# Mutating a nanobody against bacterial thioredoxin

The nanobody covered a surface of bacterial thioredoxin where two helices, a strand and their neighbouring loops brought hydrophobic and charged side chains together.

Target sequence: MASAKEISDNEFNDEVLNSDKVVLVDFWAPWCGPCQAMGSILDKVAEYLKEIKFVKVNVDENPEASNTFGVMSIPTLLIFKEGKVADQMIGLQSEDALKKKLSQIK

Starting binder sequence: QVQLVESGGGLVRPGGSLRLSCAASGSTLSFVLMGWYRQAPGKQRELVARITSGGRPKYADSVKGRFTISRDNAKNAVYLQMNSLKPEDTAVYYCNAYSVDGGPEDYWGQGTQVTVSS

Predicted structure:
Amino acid sequence: MASAKEISDNEFNDEVLNSDKVVLVDFWAPWCGPCQAMGSILDKVAEYLKEIKFVKVNVDENPEASNTFGVMSIPTLLIFKEGKVADQMIGLQSEDALKKKLSQIK
Amino acid sequence: QVQLVESGGGLVRPGGSLRLSCAASGSTLSFVLMGWYRQAPGKQRELVARITSGGRPKYADSVKGRFTISRDNAKNAVYLQMNSLKPEDTAVYYCNAYSVDGGPEDYWGQGTQVTVSS
């Protein structure tokens, strides 16, 4: 079963900004109940959309990326294309909403 | 108001070198990415090199080993050292800077011509 790679602030440049793939970044924290549900849905979507790179950032341990990109609430999903923000989704998203949004990013 | 000011283009013989410079004038913005794109006549604009604020570069395959990108965050400046220039490097080179201060915005320079010819 595929799952989103947990990355640190030190890894963000290479894993997200310099990726050749479209990257979905899940900003989450362990205390955030809706974030847990979002993570489960993302793991499921990642099995279908292997051309997209899925990563997650724990904002309690890694605040730099969330501060830099203005993430004000969690869960928040940012979609990066060629190192630049292409879209965002704030709050818990359904599997179908995720698939639809990600299909539009090309 | 942010303006990107490019310099360093010109005419050079094959095997020669040029150094491009670009600085953001009048800006207090932080740029997540700075870099260089190029466009030859009849072709699409393509990435040449970019560098994150943390100093992590990325290069197009066609320039790896010949070009070196660097930046000075204090000056909001980006540089491209171009060595071993080839005729296929002939293009207009554009400076690009990407900021997320107040929302994602791309900034582009007006371009500087690089011509590699005998």

On the target, one helix supplied N13, D14, L17 and N18, with D20 in the following loop, and another supplied T68 and F69. A loop bearing E82 and G83 led into a strand bearing K84 and V85. The binder met this surface with its three variable loops, CDR1, CDR2 and CDR3.

All structures and outcomes were computed, and none was confirmed by experiment. Each design introduced mutations into the best binder so far, called the template, and was compared with it.

## Design 1: N to Y at position 96, D to E at position 106

After these mutations, the binder was predicted to bind far more loosely. Both CDR3 residues had held target K84, N96 by a hydrogen bond and D106 by a salt bridge. No reliable pose emerged, but the larger replacements may have crowded the lysine.

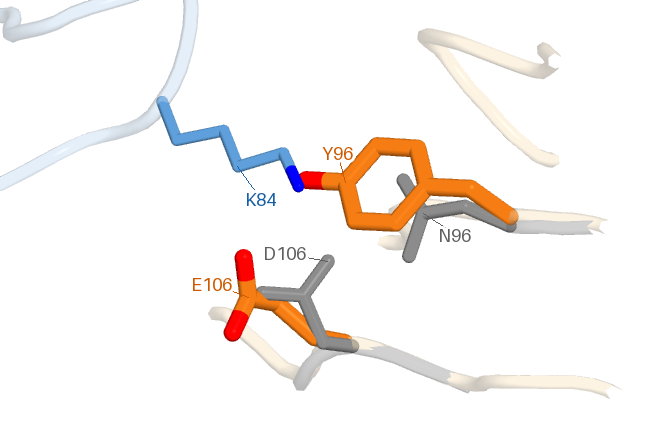
Binder Y96 and E106 are overlaid on the template's pose near target K84, with old side chains gray, new ones orange and target residues blue. Dashes in these pictures mark polar contacts in a single prediction; the text counts only contacts that most of the models share.

## Design 2: T to E at position 52, Y to R at position 98

Predicted affinity stood far below the template's, and the pose was uncertain. Binder T52 had rested against target N13 and L17, while binder Y98 had lain along target K84 and hydrogen-bonded to the V85 backbone. Glutamate near target D14 and arginine near K84 could each have been repelled.

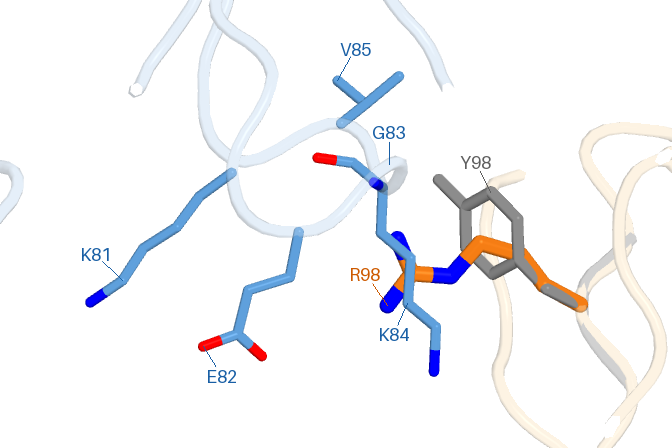
Binder R98, replacing Y, is overlaid near target K84 and V85.

## Design 3: P to M at position 57, K to L at position 58, Y to W at position 98

In this variant, the modelled hold on the target was much weaker, with no dependable pose. Binder P57 had only grazed target N18, but K58 had formed a salt bridge with target D20, which leucine could not reproduce. Tryptophan may also have fitted poorly beside target K84.

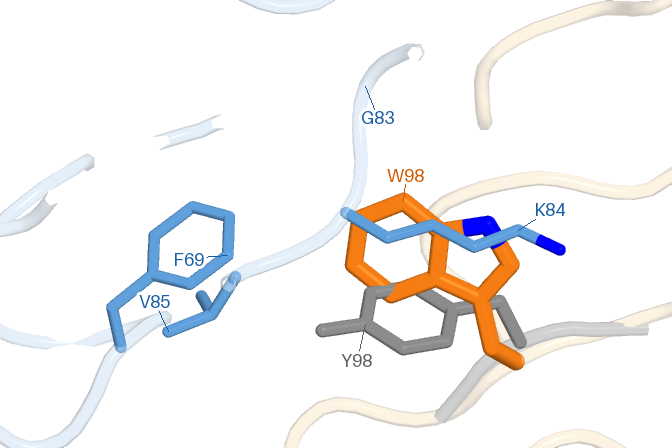
Binder W98, replacing Y, is overlaid near target F69, K84 and V85.

## Design 4: Y to E at position 98, D to E at position 106

Once these mutations were made, the predicted interaction was severely undermined. Both binder positions had touched target K84, so extra negative charge might have seemed suitable. The pose was unresolved, but charge presumably could not make up for losing the tyrosine ring or lengthening the aspartate.

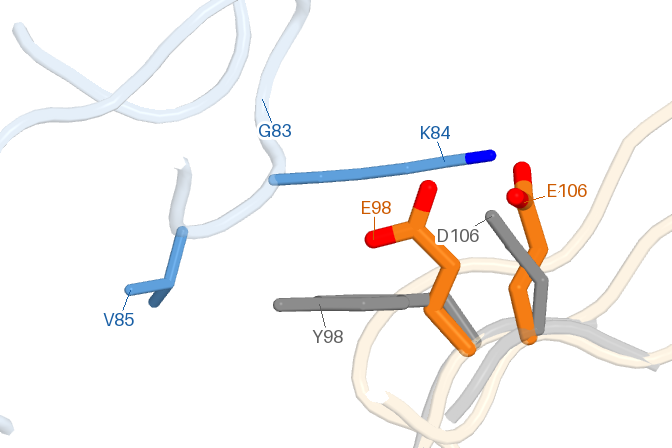
The new binder E98 and E106 are overlaid near target K84 and V85.

## Design 5: V to L at position 32, Y to I at position 98, V to I at position 100

After these mutations, the binder was expected to bind far more loosely and could not be placed reliably. Binder V32 had contacted target L17 and F69, and V100 had contacted target T68 and F69. Larger aliphatic groups may have fitted badly there, and isoleucine lacked tyrosine's hydrogen-bonding hydroxyl.

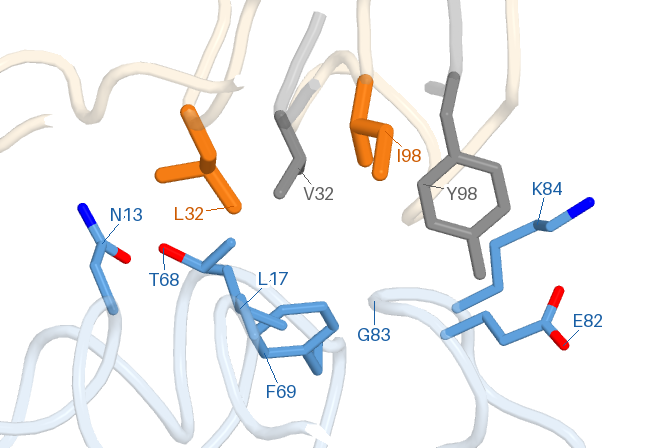
The new binder L32 and I98 appear with target L17, F69 and K84.

## Design 6: R to Y at position 50, K to N at position 58

Computed affinity fell far below the template's, without a trustworthy pose. Binder R50 had hydrogen-bonded to the target backbone at L17 and E82, and K58 had paired with target D20. Losing that salt bridge, or introducing a rigid ring, may have unsettled CDR2.

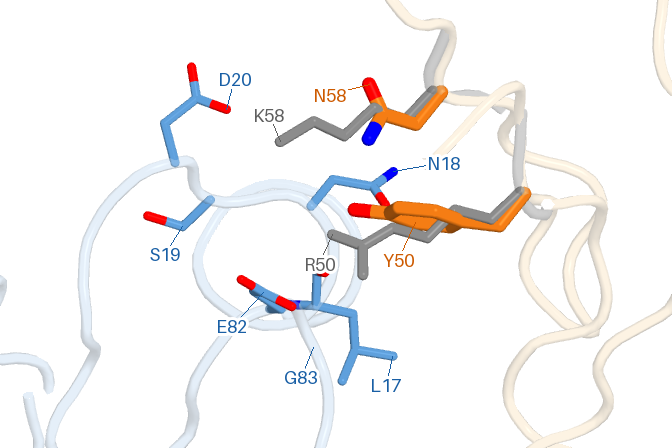
The new binder Y50 and N58 are overlaid near target L17, D20 and E82.

## Design 7: R to Q at position 50, V to T at position 100, P to R at position 104

In this variant, the predicted hold was stronger, and it became the template. Binder Q50 kept the hydrogen bond to the target's L17 backbone and exchanged the one to E82 for one to N18. Binder T100, similar to valine in shape but bearing a hydroxyl, stayed against target F69 and bonded to the T68 backbone. Where proline had only brushed target V85, the long binder R104 lay against it and bonded to target Q88 and the F69 backbone.

Elsewhere, binder Y37 gained a hydrogen bond to target E82, and binder K58 gained one to the target's S19 backbone, while binder V32 and L33 lost some packing. The added polar contacts plausibly explained the gain, although this design isolated no single mutation.

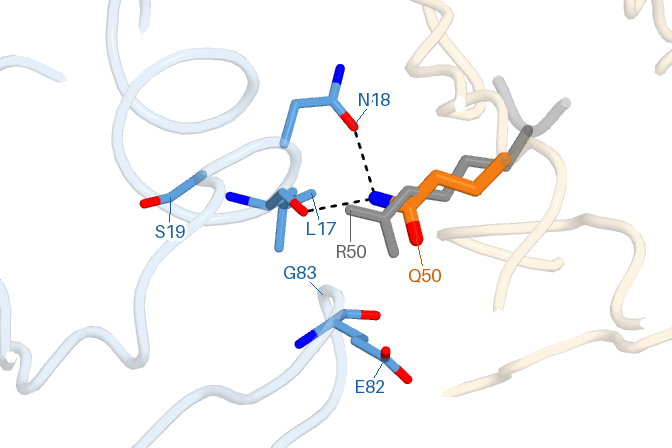
Binder Q50, replacing R, appears with target L17, N18 and E82.

## Design 8: T to H at position 52, Y to I at position 98, R to F at position 104

With these mutations, the modelled interaction was badly undermined and its geometry unclear. Isoleucine and phenylalanine side chains could not supply the hydrogen bonds previously made to target V85, F69 and Q88. Histidine may also have been too bulky against target N13 and L17.

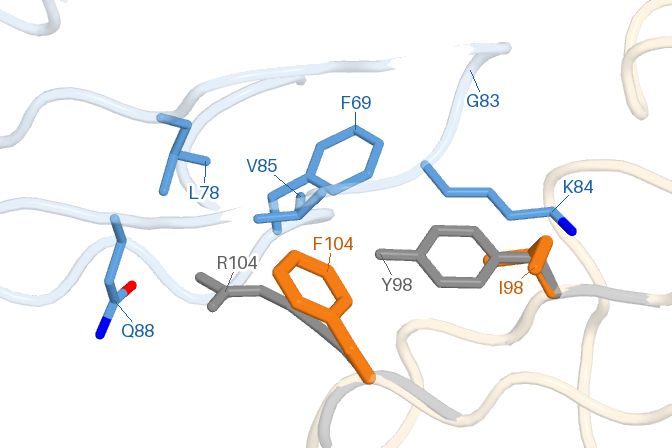
The new binder I98 and F104 are overlaid near target F69, V85 and Q88.

## Design 9: L to M at position 33, G to S at position 54

After these mutations, the binder was predicted to bind tighter, and both were carried forward. Binder L33 had touched target G83, whereas the flexible, unbranched methionine reached target L17, a more hydrophobic partner. Binder S54 hydrogen-bonded to target N13, where glycine had made no lasting contact. Binder V32 also settled against target F69, and framework L47 against target E82. Either mutation could have driven the improvement.

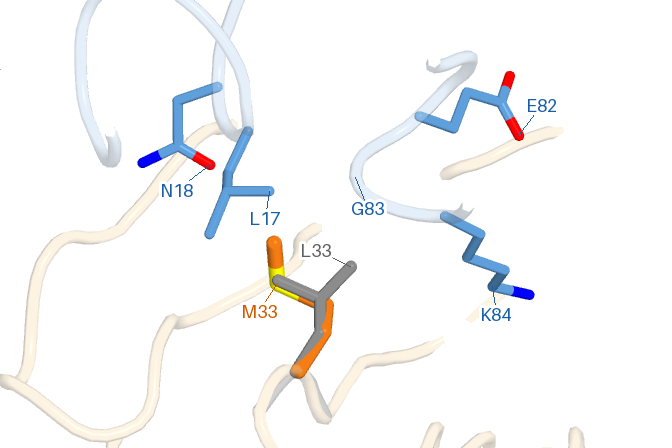
Binder M33, replacing L, appears with target L17 and G83.

## Design 10: Q to T at position 50, S to N at position 54

Predicted affinity stood far below the template's. Binder N54 preserved the hydrogen bond to target N13, but T50 lost glutamine's bonds to target N18 and the L17 backbone, and binder V32 slipped off target F69. Threonine's short reach was therefore the likelier cause.

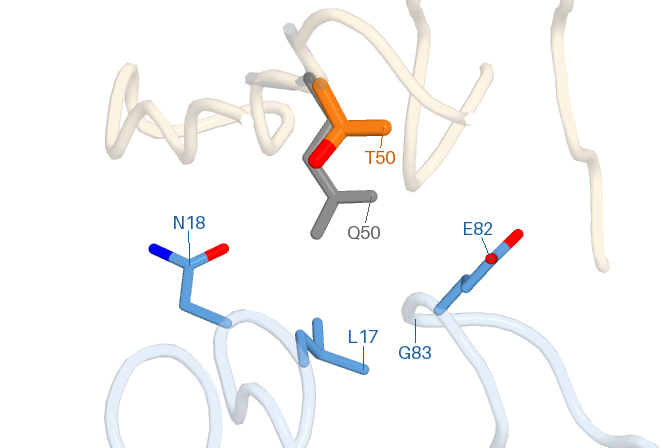
Binder T50, replacing Q, appears with target L17 and N18.

## Design 11: S to G at position 54, N to L at position 96, Y to F at position 98

This variant's computed hold was much weaker, and no credible pose was found. Each mutation removed a polar group from a residue that had hydrogen-bonded to the target, at N13, K84 and V85 respectively. Keeping the aromatic ring apparently did not suffice.

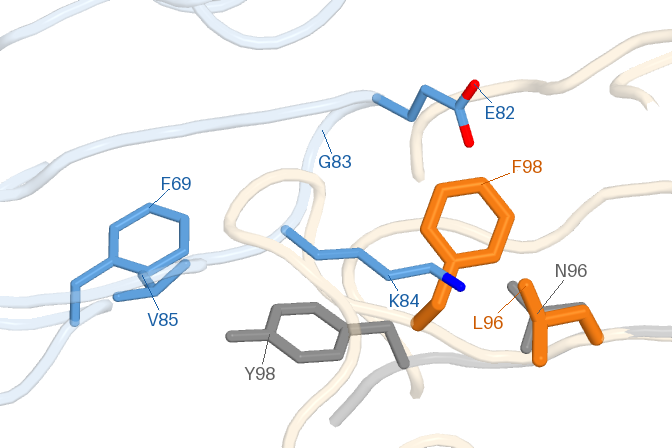
The new binder L96 and F98 are overlaid near target K84 and V85.

## Design 12: M to L at position 33, S to G at position 54, R to P at position 104

Once these reversions were made, the predicted interaction was greatly undermined. They removed the side chains that had reached target L17, N13, F69 and Q88. This binder had no reliable pose, yet differed from design 7 only by proline at position 104, suggesting that R104 mattered once Q50 and T100 were present.

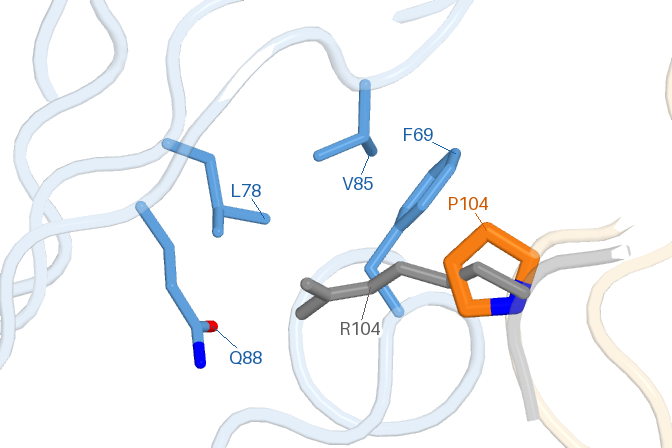
Binder P104, replacing R, appears with target F69, V85 and Q88.

## Design 13: T to R at position 52, Y to E at position 98

After these mutations, binding was predicted to be far looser, with the pose undetermined. The charges were opposite to those in design 2, yet fared similarly. This suggested that the fit of binder T52 against target L17, or of binder Y98 along target K84, mattered more than charge.

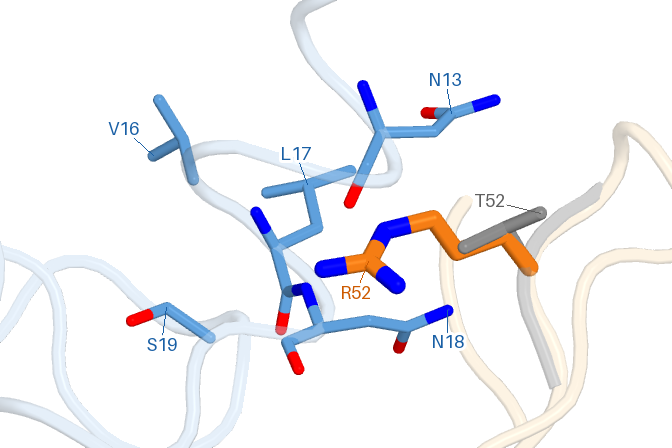
Binder R52, replacing T, is overlaid near target N13 and L17.

## Design 14: G to N at position 55, N to D at position 96

Predicted affinity rose above the template's, and this design took its place. Binder D96 turned a hydrogen bond with target K84 into a salt bridge, adding charge with almost no change in size. Binder position 55 made no persistent contact before or after, and S54 lost its bond to target N13. The aspartate was thus the likelier source of the gain, though it was not tested alone.

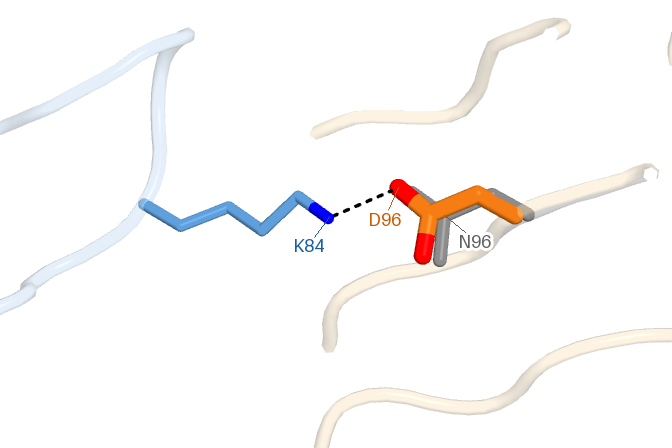
Binder D96, replacing N, appears with target K84.

## Design 15: S to D at position 54, D to N at position 106

In this variant, the expected hold was much weaker and the pose doubtful. Asparagine could not maintain the salt bridge from binder D106 to target K84. Binder S54 had only skimmed target N13, but an acid there may have been repelled by neighbouring D14.

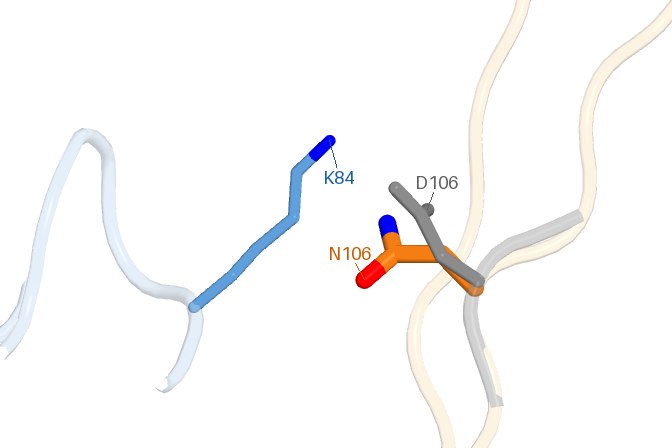
Binder N106, replacing D, is overlaid near target K84.

## Design 16: Q to G at position 50, Y to N at position 98

With these mutations, the computed interaction was severely undermined, leaving no settled pose. Glycine had no side chain to reach target L17 and N18, and asparagine was probably too short to span target K84 and V85 as tyrosine had.

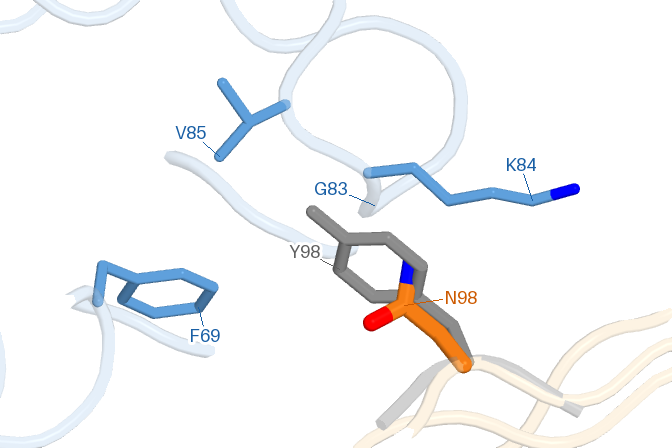
Binder N98, replacing Y, is overlaid near target K84 and V85.

## Design 17: M to K at position 33, R to Y at position 56, D to V at position 106

After these mutations, the binder was predicted to bind far more loosely. Binder R56 and D106 had formed salt bridges with target D14 and K84, which neutral replacements could not keep. Although the pose was uncertain, lysine also seemed a poor partner for hydrophobic target L17.

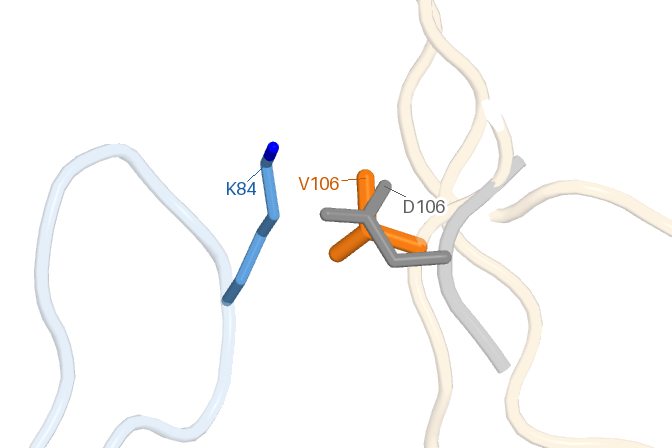
Binder V106, replacing D, is overlaid near target K84.

## Design 18: P to Y at position 57, Y to F at position 98, R to K at position 104

Modelled affinity stood far below the template's, without a convincing pose. Phenylalanine lacked the hydroxyl that presumably bonded to target V85, and lysine may not have bridged target F69 and Q88 as arginine's broad tip had. Losing proline could also have loosened CDR2.

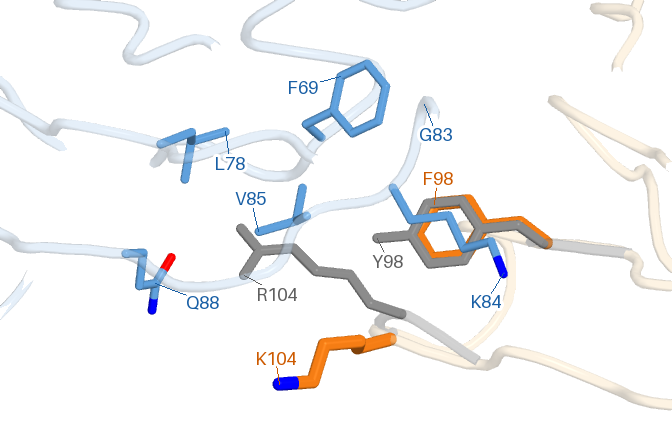
The new binder F98 and K104 are overlaid near target F69, V85 and Q88.

## Design 19: T to L at position 100, R to F at position 104

This variant's predicted hold was much weaker, and its placement unreliable. Hydrophobic side chains might have suited target F69 and V85, but probably could not compensate for losing hydrogen bonds to target Q88 and the backbone of T68 and F69.

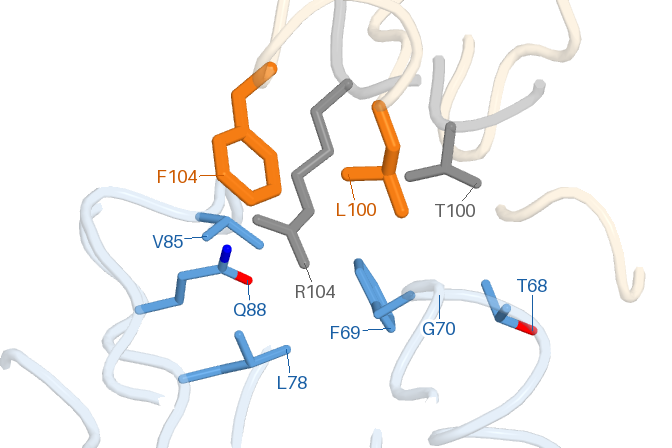
The new binder L100 and F104 appear with target T68, F69 and Q88.

## The resulting binder

Design 14 was the best overall, with a confidently modelled interface and predicted binding far better than at the start. It carried Q50, T100 and R104 from design 7, M33 and S54 from design 9, and its own N55 and D96.

Final binder sequence: QVQLVESGGGLVRPGGSLRLSCAASGSTLSFVMMGWYRQAPGKQRELVAQITSSNRPKYADSVKGRFTISRDNAKNAVYLQMNSLKPEDTAVYYCDAYSTDGGREDYWGQGTQVTVSS

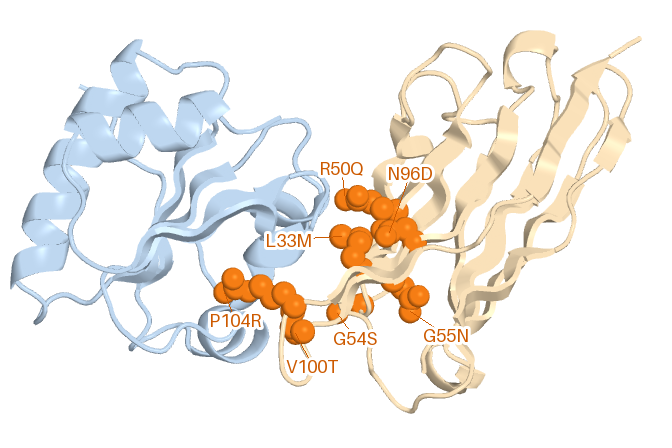
The final complex appears with the target pale blue, the binder pale orange and side chains that differ from the start as orange spheres.

## What the predictions favored

Around target K84, the predictions favored short acids at binder positions 96 and 106, with Y98 lying along the lysine and bonding to the target's V85 backbone. Around target T68, F69 and Q88, they favored side chains that both packed and hydrogen-bonded, namely binder T100 and R104, beside the small hydrophobic V32.

At target L17 and N18, the preferred binder offered a flexible hydrophobic M33, a compact T52 and the long amide of Q50. Positive binder R56 and K58 matched target D14 and D20, while framework Y37 and L47 met target E82.

The predictions disfavored replacing binder Y98 or D106, shortening Q50, and exchanging hydrogen-bonding or salt-bridging side chains for hydrophobic bulk. Those changes always came with other mutations, so each individual warning remained an inference.